Review of antibody Fv designs against CcmK4

A lone tryptophan sits on a strand of CcmK4, a carboxysome shell protein from Synechocystis sp., with aliphatic and charged side chains around it and a helix nearby. This protein is the target, and the binder is an antibody Fv. All structures and binding outcomes here are computed, and none has been checked by experiment.

Target sequence: SAQSAVGSIETIGFPGILAAADAMVKAGRITIVGYIRAGSARFTLNIRGDVQEVKTAMAAGIDAINRTEGADVKTWVIIPRPHENVVAVLPIDFSPEVEPFREAAEGLNRR

Starting binder: VH: QVQLVQSGAEVKKPGASVKVSCKAFGYTFDQYAMHWVRQAPGQGLEWVGWIIPEFGATNYAQKFQGRVTMTRDTSISTAYMELSRLRSDDTAVYYCARTLQGPYQGLIWGQGTMVTVSS VL: DIQMTQSPSSVSASVGDRVTIACRASESIDDDLNWYQQRPGKAPQLLIYAADNLASGVPSRFSGSGSGTDFTLTINSLQPEDFATYYCQQYGLKQWTFGGGTKLEIK

Computed backbone of the complex, before any changes:
């Protein structure tokens, strides 16, 4: 099966990260695997999925942030095939809580 | 090694459009936002906007909204800025500049493109 | 938009002097502020990022300070190559803005 890419985006403001998260899951077959709250109202959102789906979702998330008053995109990265050591240490892996959404995102249209 | 090379100077009449190019060398073009900044003769710096080449997403300064279009061709690592309905006060040097994607890298600026708008 | 006000607009100083340039934001930008140096006929170059971090290769006589709305750039012992125009620039929200510039001239 296809390896799961990781997308990470940092934004200003909770309304921005909320809008980005919702737009991403609606636009691409990806799973949100976590977020990091940093100081100065910065939030980082981490998503996983096929590389093209992550790219599509990231584009939608950036667009949603740009339309959100008071929000801003600070930085982003897409890594198509993160090394297993990186996944083991950084908070970018699937957890039991998100596994049901992984299965739905991978197009298992079984309900 | 990292370098941004811009297209040559342009002379335009009011009402025309201009398209400036910025070719990137020495880095992965898609991974960094590209900014455009202009400077009228004897004046300060004015931000025009940015484009994220990976996605084509753009953010334009309010002053230029509706007159500027930023695009890119990732196959040749080139960003473009097009400004329409030119006025004499659009005369300026236009710079492309790669922004930082981390706190420790400096910006890389192109050499600038002089755009002159005169009747 | 967040407006950036620089002062003074110009300053005359001698080699060896200490010079301080101020920059004020119209609303808080935390530490999302850069300082640039521009020599005549050249593109700007980054001096300071995130208010107080020296960019790579920048001499230690340059320093930045401040957070929120009030920021300063200090040059502790002016050298001949420091006579240039200095700009602050905020990146705290979507619409990036530059200060009006401070021209540093030899006395």
């Amino acid at each position: 099966s296809a390896q799961s890419a990781v997308g990470s985006i940092e934004t200003i403001g909770f309304p921005g990260i909320l809008a980005a998260a919702d737009a991403m899951v609606k636009a691409g077959r990806i799973t949100i695997v976590g977020y990091i709250r940093a100081g100065s109202a910065r939030f980082t959102l981490n998503i996983r999925g096929d590389v093209q789906e992550v790219k599509t979702a990231m584009a939608a998330g950036i667009d949603a942030i740009n339309r959100t008053e008071g929000a801003d995109v600070k930085t982003w990265v897409i890594i198509p095939r993160p090394h297993e050591n990186v996944v083991a240490v950084l908070p970018i892996d699937f957890s039991p809580e998100v596994e049901p959404f992984r299965e739905a995102a991978e197009g298992l249209n079984r309900r | 090694q990292v370098q941004l090379v811009q297209s040559g100077a342009e002379v335009k009449k009011p009402g025309a459009s201009v398209k400036v190019s910025c070719k990137a060398f020495g880095y992965t073009f898609d991974q960094y936002a590209m900014h455009w900044v202009r400077q009228a003769p004897g004046q300060g710096l004015e931000w025009v906007g940015w484009i994220i080449p990976e996605f084509g997403a753009t953010n334009y300064a309010q002053k230029f909204q509706g007159r500027v279009t930023m695009t890119r061709d990732t196959s040749i690592s080139t960003a473009y800025m097009e400004l329409s309905r030119l006025r004499s006060d659009d005369t300026a040097v236009y710079y492309c500049a790669r922004t930082l994607q981390g706190p420790y890298q400096g910006l890389i600026w192109g050499q600038g493109t002089m755009v002159t708008v005169s009747s | 938009d967040i407006q950036m006000t620089q002062s003074p607009s110009s300053v005359s100083a001698s080699v060896g002097d200490r010079v301080t340039i101020a920059c004020r934001a119209s609303e808080s930008i935390d530490d999302d502020l850069n300082w640039y140096q521009q020599r005549p006929g050249k593109a700007p170059q980054l001096l300071i990022y995130a208010a107080d971090n020296l960019a790579s290769g920048v001499p230690s006589r340059f320093s930045g300070s401040g957070s929120g709305t009030d920021f300063t750039l200090t040059i502790n012992s002016l050298q001949p190559e420091d006579f240039a125009t200095y700009y602050c620039q905020q990146y705290g929200l979507k619409q990036w803005t530059f200060g009006g510039g401070t021209k540093l001239e030899i006395k």

Binder residues carry H: for the heavy chain or L: for the light chain, and target residues have no prefix. Numbering runs sequentially along each chain and follows no antibody scheme. Each variant is made from the working design, the best one so far. Initially that is the starting binder, which cannot be placed on the target with confidence.

Relative to the working design, a variant combining H:p.Gln31Asp, H:p.Gln101Tyr, L:p.Asp32Glu and L:p.Leu93Gln is predicted to bind worse. The replacements add a negative charge to CDR-H1, put a ring in CDR-H3, lengthen an acid in CDR-L1 and make CDR-L3 more polar. Neither design has a reliable pose, so contacts cannot explain the decline, and the starting binder stays.

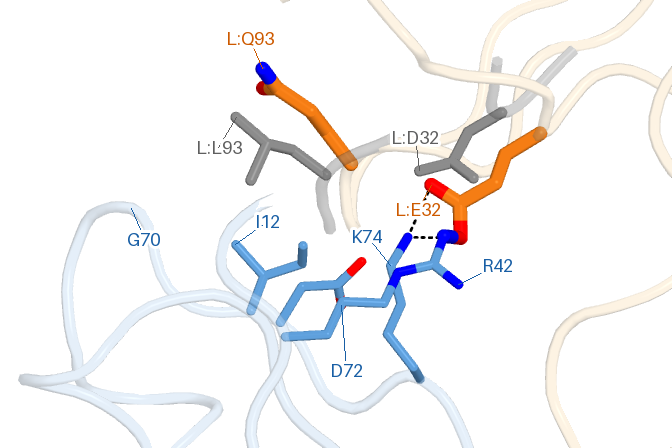
L:p.Asp32Glu and L:p.Leu93Gln near Arg42, Asp72 and Lys74, with old side chains in gray, new ones in orange and target residues in blue. These views use one predicted model apiece and draw its polar contacts as dashes; the text goes by what most predictions agree on, which may be fewer bonds.

Bearing H:p.Gly102Thr, L:p.Asp30Ser and L:p.Asp32Glu, the binder is predicted to hold the target less strongly. CDR-H3 gives up a flexible glycine, while CDR-L1 loses one acid and extends another. Placement remains uncertain, no single replacement can be blamed, and the set is dropped.

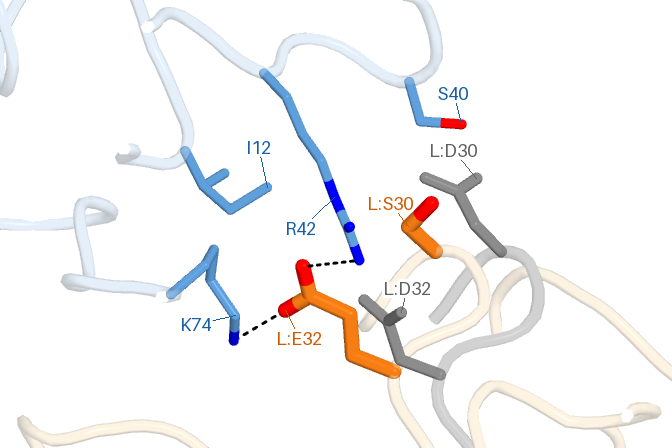
L:p.Asp32Glu and L:p.Asp30Ser with target Ile12, Ser40, Arg42 and Lys74.

For H:p.Gln31Tyr, H:p.Phe55Ile and L:p.Tyr91Asp together, the predicted outcome is a loss of affinity. An aromatic ring enters CDR-H1, and rings in CDR-H2 and CDR-L3 give way to a branched hydrocarbon and an acid. There is still no dependable interface to interpret, and the working design is unchanged.

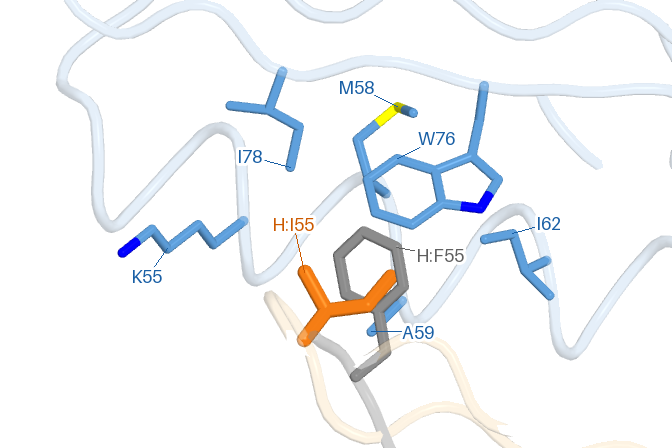
H:p.Phe55Ile among target Lys55, Met58, Ala59, Ile62, Trp76 and Ile78.

With H:p.Gln31Asn, H:p.Pro103Leu, L:p.Leu93Ser and L:p.Trp96Arg, the binder ranks far above the working design in predicted binding. A credible pose now appears. In CDR-H3, H:Leu103 rests against Val73 and makes a main-chain hydrogen bond with the backbone of Lys74. In CDR-L3, L:Arg96 forms a salt bridge with Asp72. L:Ser93 only grazes that acid, as H:Asn31 does Trp76.

Replacing proline frees the backbone and restores its amide hydrogen, which may help the loop lie along the target strand, while arginine offers Asp72 a countercharge that tryptophan cannot. Both are plausible contributors, but the four replacements arrive together and share the credit. All are carried forward.

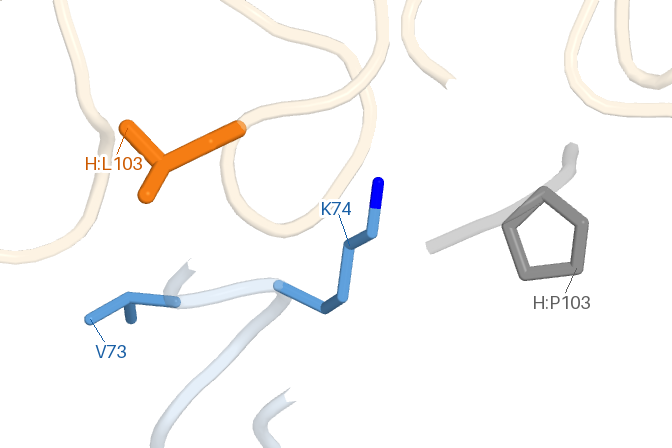
H:p.Pro103Leu beside target Val73 and Lys74, with the earlier binder laid onto the new pose.

Compared with this working design, H:p.Tyr104Ser is expected to bind about the same. The CDR-H3 tyrosine hydrogen bonds to Glu10 and lies against Lys74 and Thr75, whereas serine scarcely reaches Lys74. Elsewhere, H:Trp50 gains packing with Asn66, H:Ile52 meets Ile62, and L:Lys94 bonds to the backbone of Ile65. These gains may offset the missing ring. The working design keeps its tyrosine.

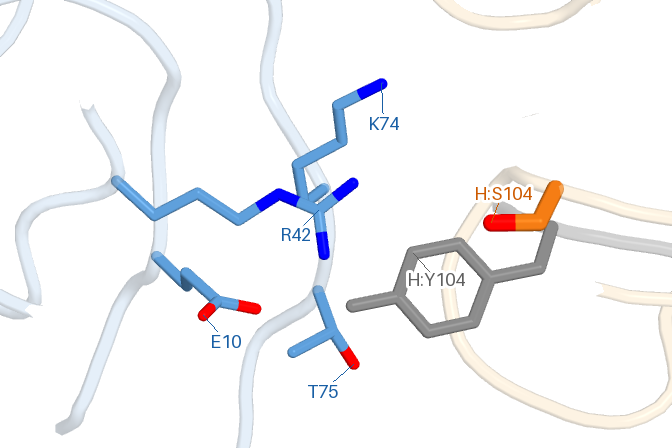
H:p.Tyr104Ser with target Glu10, Arg42, Lys74 and Thr75.

Carrying H:p.Ile52Phe, the binder is expected to bind far less strongly. H:Ile52 in CDR-H2 sits against Trp76, and with phenylalanine there the Fv no longer has a trustworthy pose. The larger, rigid ring probably does not fit beside the target's indole, so isoleucine stays.

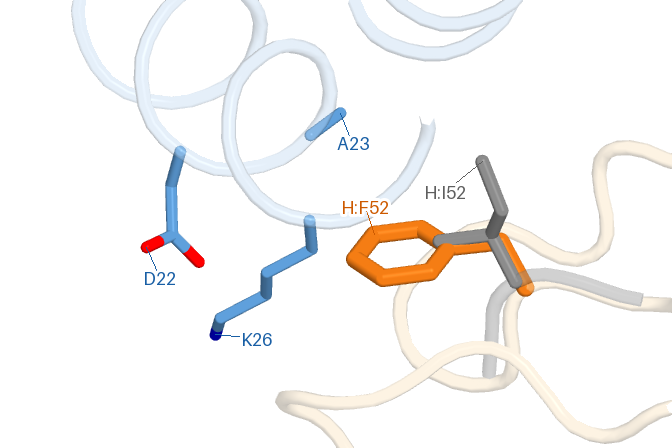
H:p.Ile52Phe with target Asp22, Ala23 and Lys26, the earlier binder superposed on the new pose.

For the combination of H:p.Asn31Ile, H:p.Ala57Tyr and H:p.Leu103Tyr, the prediction is a large loss of affinity. Beforehand, H:Asn31 skims Trp76, H:Ala57 in CDR-H2 skims Ile62, and H:Leu103 engages Val73 and Lys74. Afterwards, the binder cannot be placed reliably. Two new tyrosines may overcrowd the interface, though the individual effects cannot be separated. None is kept.

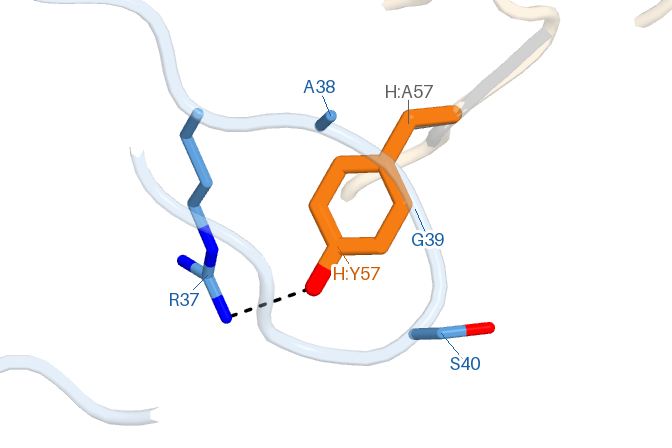
H:p.Ala57Tyr with target Arg37, Ala38, Gly39 and Ser40, the earlier binder superposed on the new pose.

With H:p.Phe55Val, L:p.Asp32Glu and L:p.Gly92Thr, the variant is predicted to rank above the working design as a binder. H:Phe55 in CDR-H2 spreads across Lys55, Met58, Ala59, Ile62, Trp76 and Ile78, and valine retains only Lys55 and Ala59 on the helix. Its neighbors take up some of that surface. H:Ala57 settles against Ile62, and H:Glu54 trades its salt bridge with Lys55 for a hydrogen bond to Trp76 and packing on Ile78.

In the light chain, L:Glu32 preserves the salt bridges that aspartate makes with Arg42 and Lys74. L:Thr92 in CDR-L3 brushes Asp72 and Lys74, where glycine brushes only the lysine. The smaller valine may let CDR-H2 seat better as a whole, but the light-chain replacements could also account for the gain. All three enter the working design.

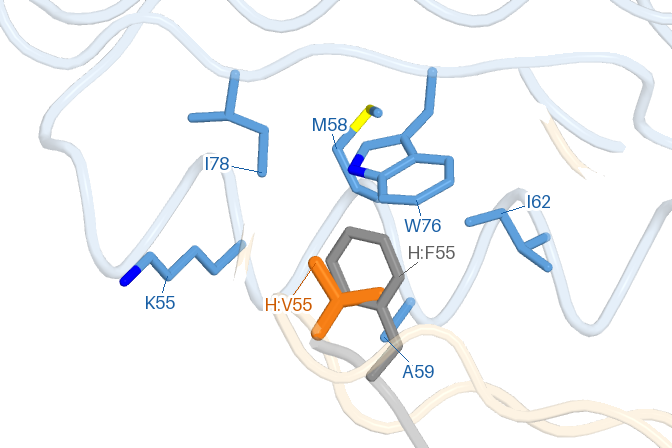
H:p.Phe55Val among target Lys55, Met58, Ala59, Ile62, Trp76 and Ile78.

Relative to the updated working design, H:p.Leu103Glu is predicted to bind far worse. Glutamate makes no lasting target contact, giving up both the packing on Val73 and the backbone bond with Lys74. Its neighbor H:Tyr104 also loses hold of Arg42 and Lys74. New contacts, including a hydrogen bond from H:Gln105 to the Lys74 backbone, do not compensate. A carboxylate is costly to strip of water and presumably suits this nonpolar spot poorly, so leucine remains.

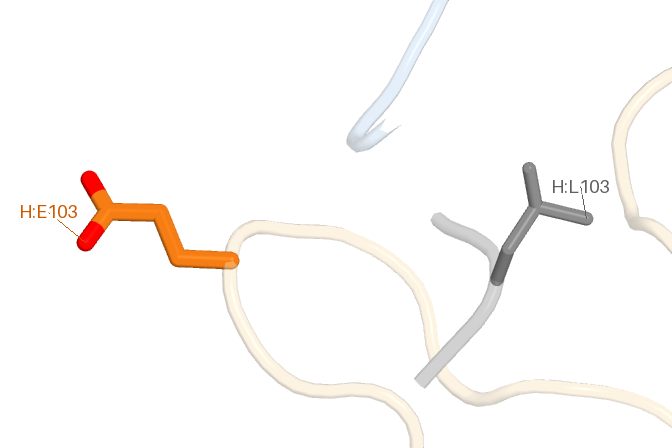
H:p.Leu103Glu, with the earlier binder laid onto the new pose and no target residue near enough to draw.

Bearing H:p.Asn31Asp, H:p.Tyr104Thr and L:p.Arg96Tyr, the Fv is predicted to bind less strongly. H:Asp31 stays at the fringe of Trp76, like the asparagine. H:Thr104 lacks the tyrosine's hydrogen bond to Arg42 and its packing on Lys74, and L:Tyr96 reduces the Asp72 salt bridge to a glancing contact. The decline comes despite added packing by H:Leu103 on Lys74 and Trp76 and a bond from the L:Lys94 backbone to Asp72. The lost charge pair is a reasonable suspect, although it is not tested alone. The variant is set aside.

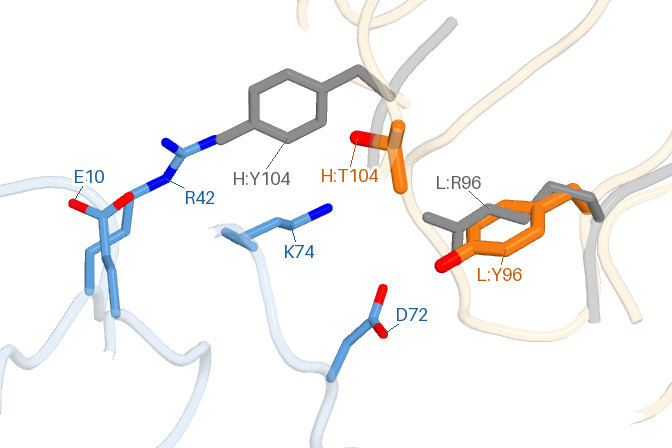
H:p.Tyr104Thr and L:p.Arg96Tyr with target Glu10, Arg42, Asp72 and Lys74.

For H:p.Ala33Val, the computed outcome is a large drop in affinity. Both side chains at this CDR-H1 position lie against Trp76, but the surroundings change. H:Gln101 gains packing and a hydrogen bond at Trp76, while H:Leu103 loses its contacts with Val73 and the Lys74 backbone, and H:Glu54 leaves Ile78. Two extra methyl groups seem enough to wedge neighboring loops out of position. Alanine is retained.

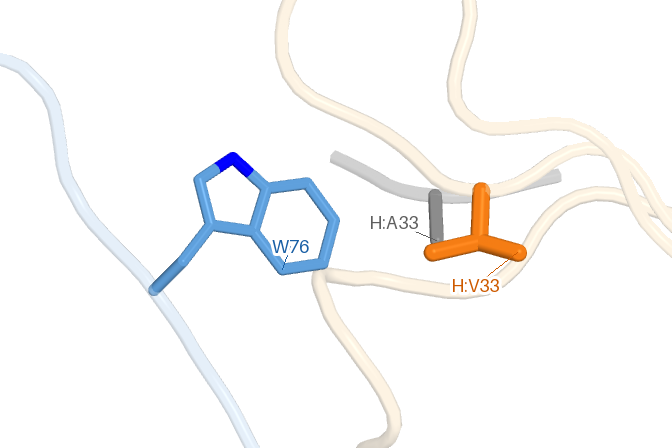
H:p.Ala33Val beside target Trp76.

With H:p.Asn31Phe, H:p.Trp50Tyr and L:p.Glu32Asp, the binder ranks far below the working design in modelled binding. Before the change, H:Asn31 has slight contact with Trp76, H:Trp50 in CDR-H2 grazes Ile62 and Asn66, and L:Glu32 pairs with Arg42 and Lys74. The variant has no dependable pose. Because L:Asp32 makes the same salt bridges in an earlier working design, suspicion leans toward the heavy-chain replacements, without singling out either. All three are discarded.

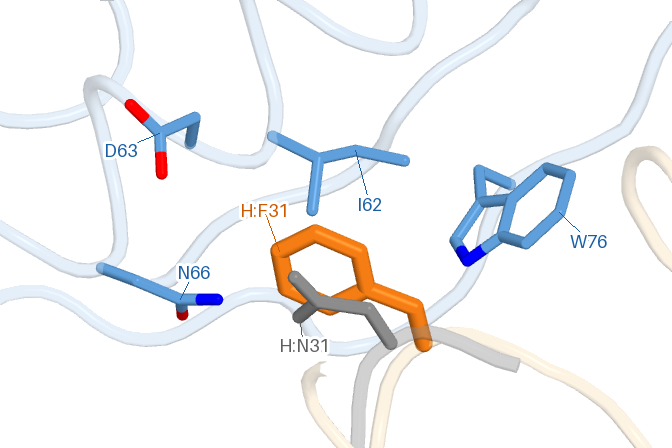
H:p.Asn31Phe with target Ile62, Asp63, Asn66 and Trp76, the earlier binder superposed on the new pose.

Against the current working design, H:p.Tyr104Ser is predicted to bind better. Here the tyrosine hydrogen bonds to Arg42 and leans on Lys74. Serine has no persistent target contact, but adjacent H:Leu103 now packs against Trp76 as well as Val73. Removing the ring may let the leucine settle more fully, and serine is carried forward. The same replacement is neutral before H:Val55, L:Glu32 and L:Thr92 are present, so its predicted value depends on the rest of the binder.

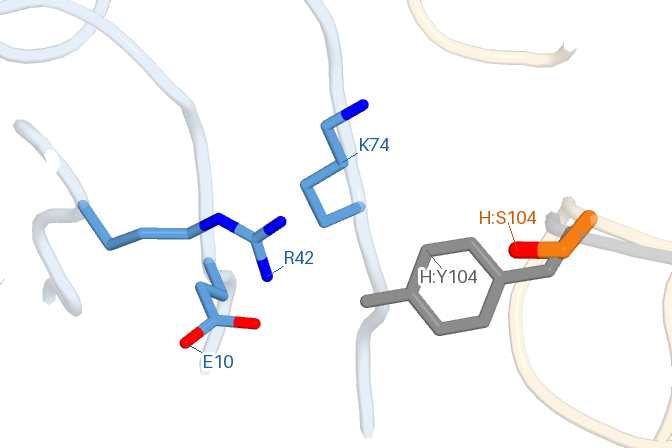
H:p.Tyr104Ser with target Glu10, Arg42 and Lys74.

Carrying H:p.Leu103Gly, the binder is expected to hold the target far less strongly. Leucine's packing on Val73 and Trp76 gives way to faint contacts with Lys74, Thr75 and Trp76, and H:Trp50 shifts its packing from Ile62 to Val73. Together with the glutamate result, this suggests that the position needs nonpolar bulk and that a flexible backbone alone is insufficient. Leucine stays.

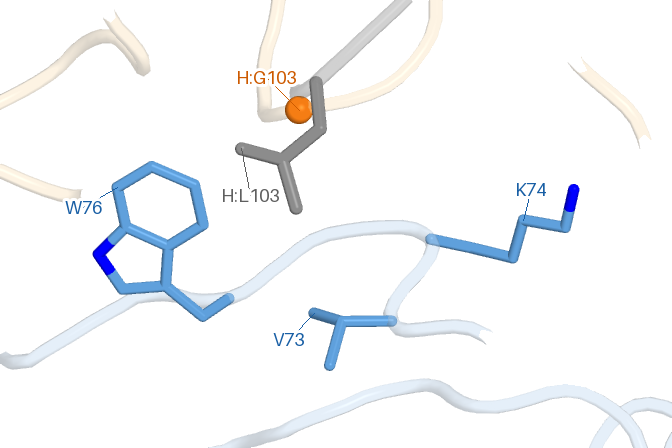
H:p.Leu103Gly with target Val73, Lys74 and Trp76.

For H:p.Gly102Thr, the predicted outcome is a loss of affinity. This CDR-H3 glycine lightly touches Lys74, Thr75 and Trp76. Threonine brushes only the first two, while H:Gln101 gains a backbone hydrogen bond to Thr75 and packing on Trp76. These contacts do not readily explain the loss. Glycine may permit a loop shape that a branched residue resists, and it is kept.

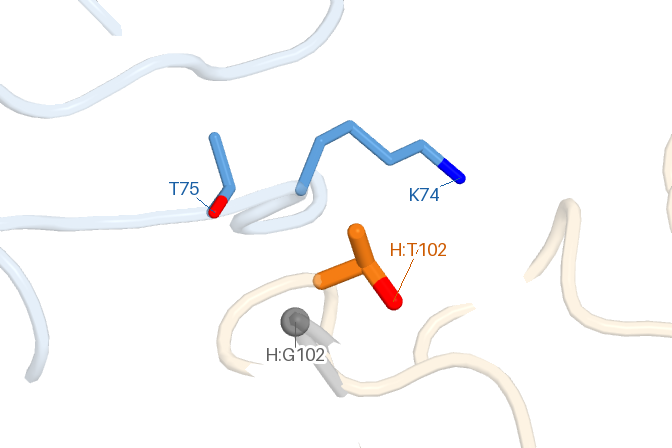
H:p.Gly102Thr beside target Lys74 and Thr75.

The best design overall carries H:p.Gln31Asn, H:p.Phe55Val, H:p.Pro103Leu, H:p.Tyr104Ser, L:p.Asp32Glu, L:p.Gly92Thr, L:p.Leu93Ser and L:p.Trp96Arg. It is predicted to bind far better than the starting binder, with moderate confidence in the modelled interface.

Its sequence: VH: QVQLVQSGAEVKKPGASVKVSCKAFGYTFDNYAMHWVRQAPGQGLEWVGWIIPEVGATNYAQKFQGRVTMTRDTSISTAYMELSRLRSDDTAVYYCARTLQGLSQGLIWGQGTMVTVSS VL: DIQMTQSPSSVSASVGDRVTIACRASESIDDELNWYQQRPGKAPQLLIYAADNLASGVPSRFSGSGSGTDFTLTINSLQPEDFATYYCQQYTSKQRTFGGGTKLEIK

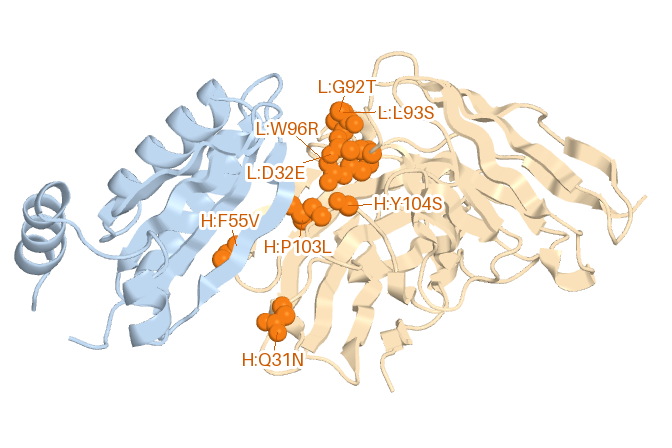
The whole final complex, with the target in pale blue, the binder in pale orange and side chains that differ from the start as orange spheres.

The predictions favor a binder that surrounds Trp76 with closely fitted aliphatic side chains: a small H:Ala33, a branched H:Ile52, and H:Leu103 reaching across to Val73. Single replacements support each of these choices. They also favor glycine just before that leucine and, in the final context, serine just after it. H:Glu54 adds a hydrogen bond to Trp76 and packs against Ile78. Along the helix, H:Val55 covers Lys55 and Ala59, H:Trp50 and H:Ala57 meet Ile62, and H:Thr58 and H:Asn59 engage Asn66.

On the polar side, the predictions favor complementary charges, although the evidence comes from modelled contacts and combined replacements. Acidic L:Glu32 pairs with Arg42 and Lys74, and basic L:Arg96 with Asp72. L:Lys94 bonds to the backbone of Ile65, Asn66, Thr68 and Ala71, where the helix runs into a loop, and the L:Tyr91 backbone bonds to Lys74. The changes the predictions most clearly disfavor are extra bulk at H:Ala33 or H:Ile52, threonine in place of H:Gly102, and an acid or a missing side chain in place of H:Leu103.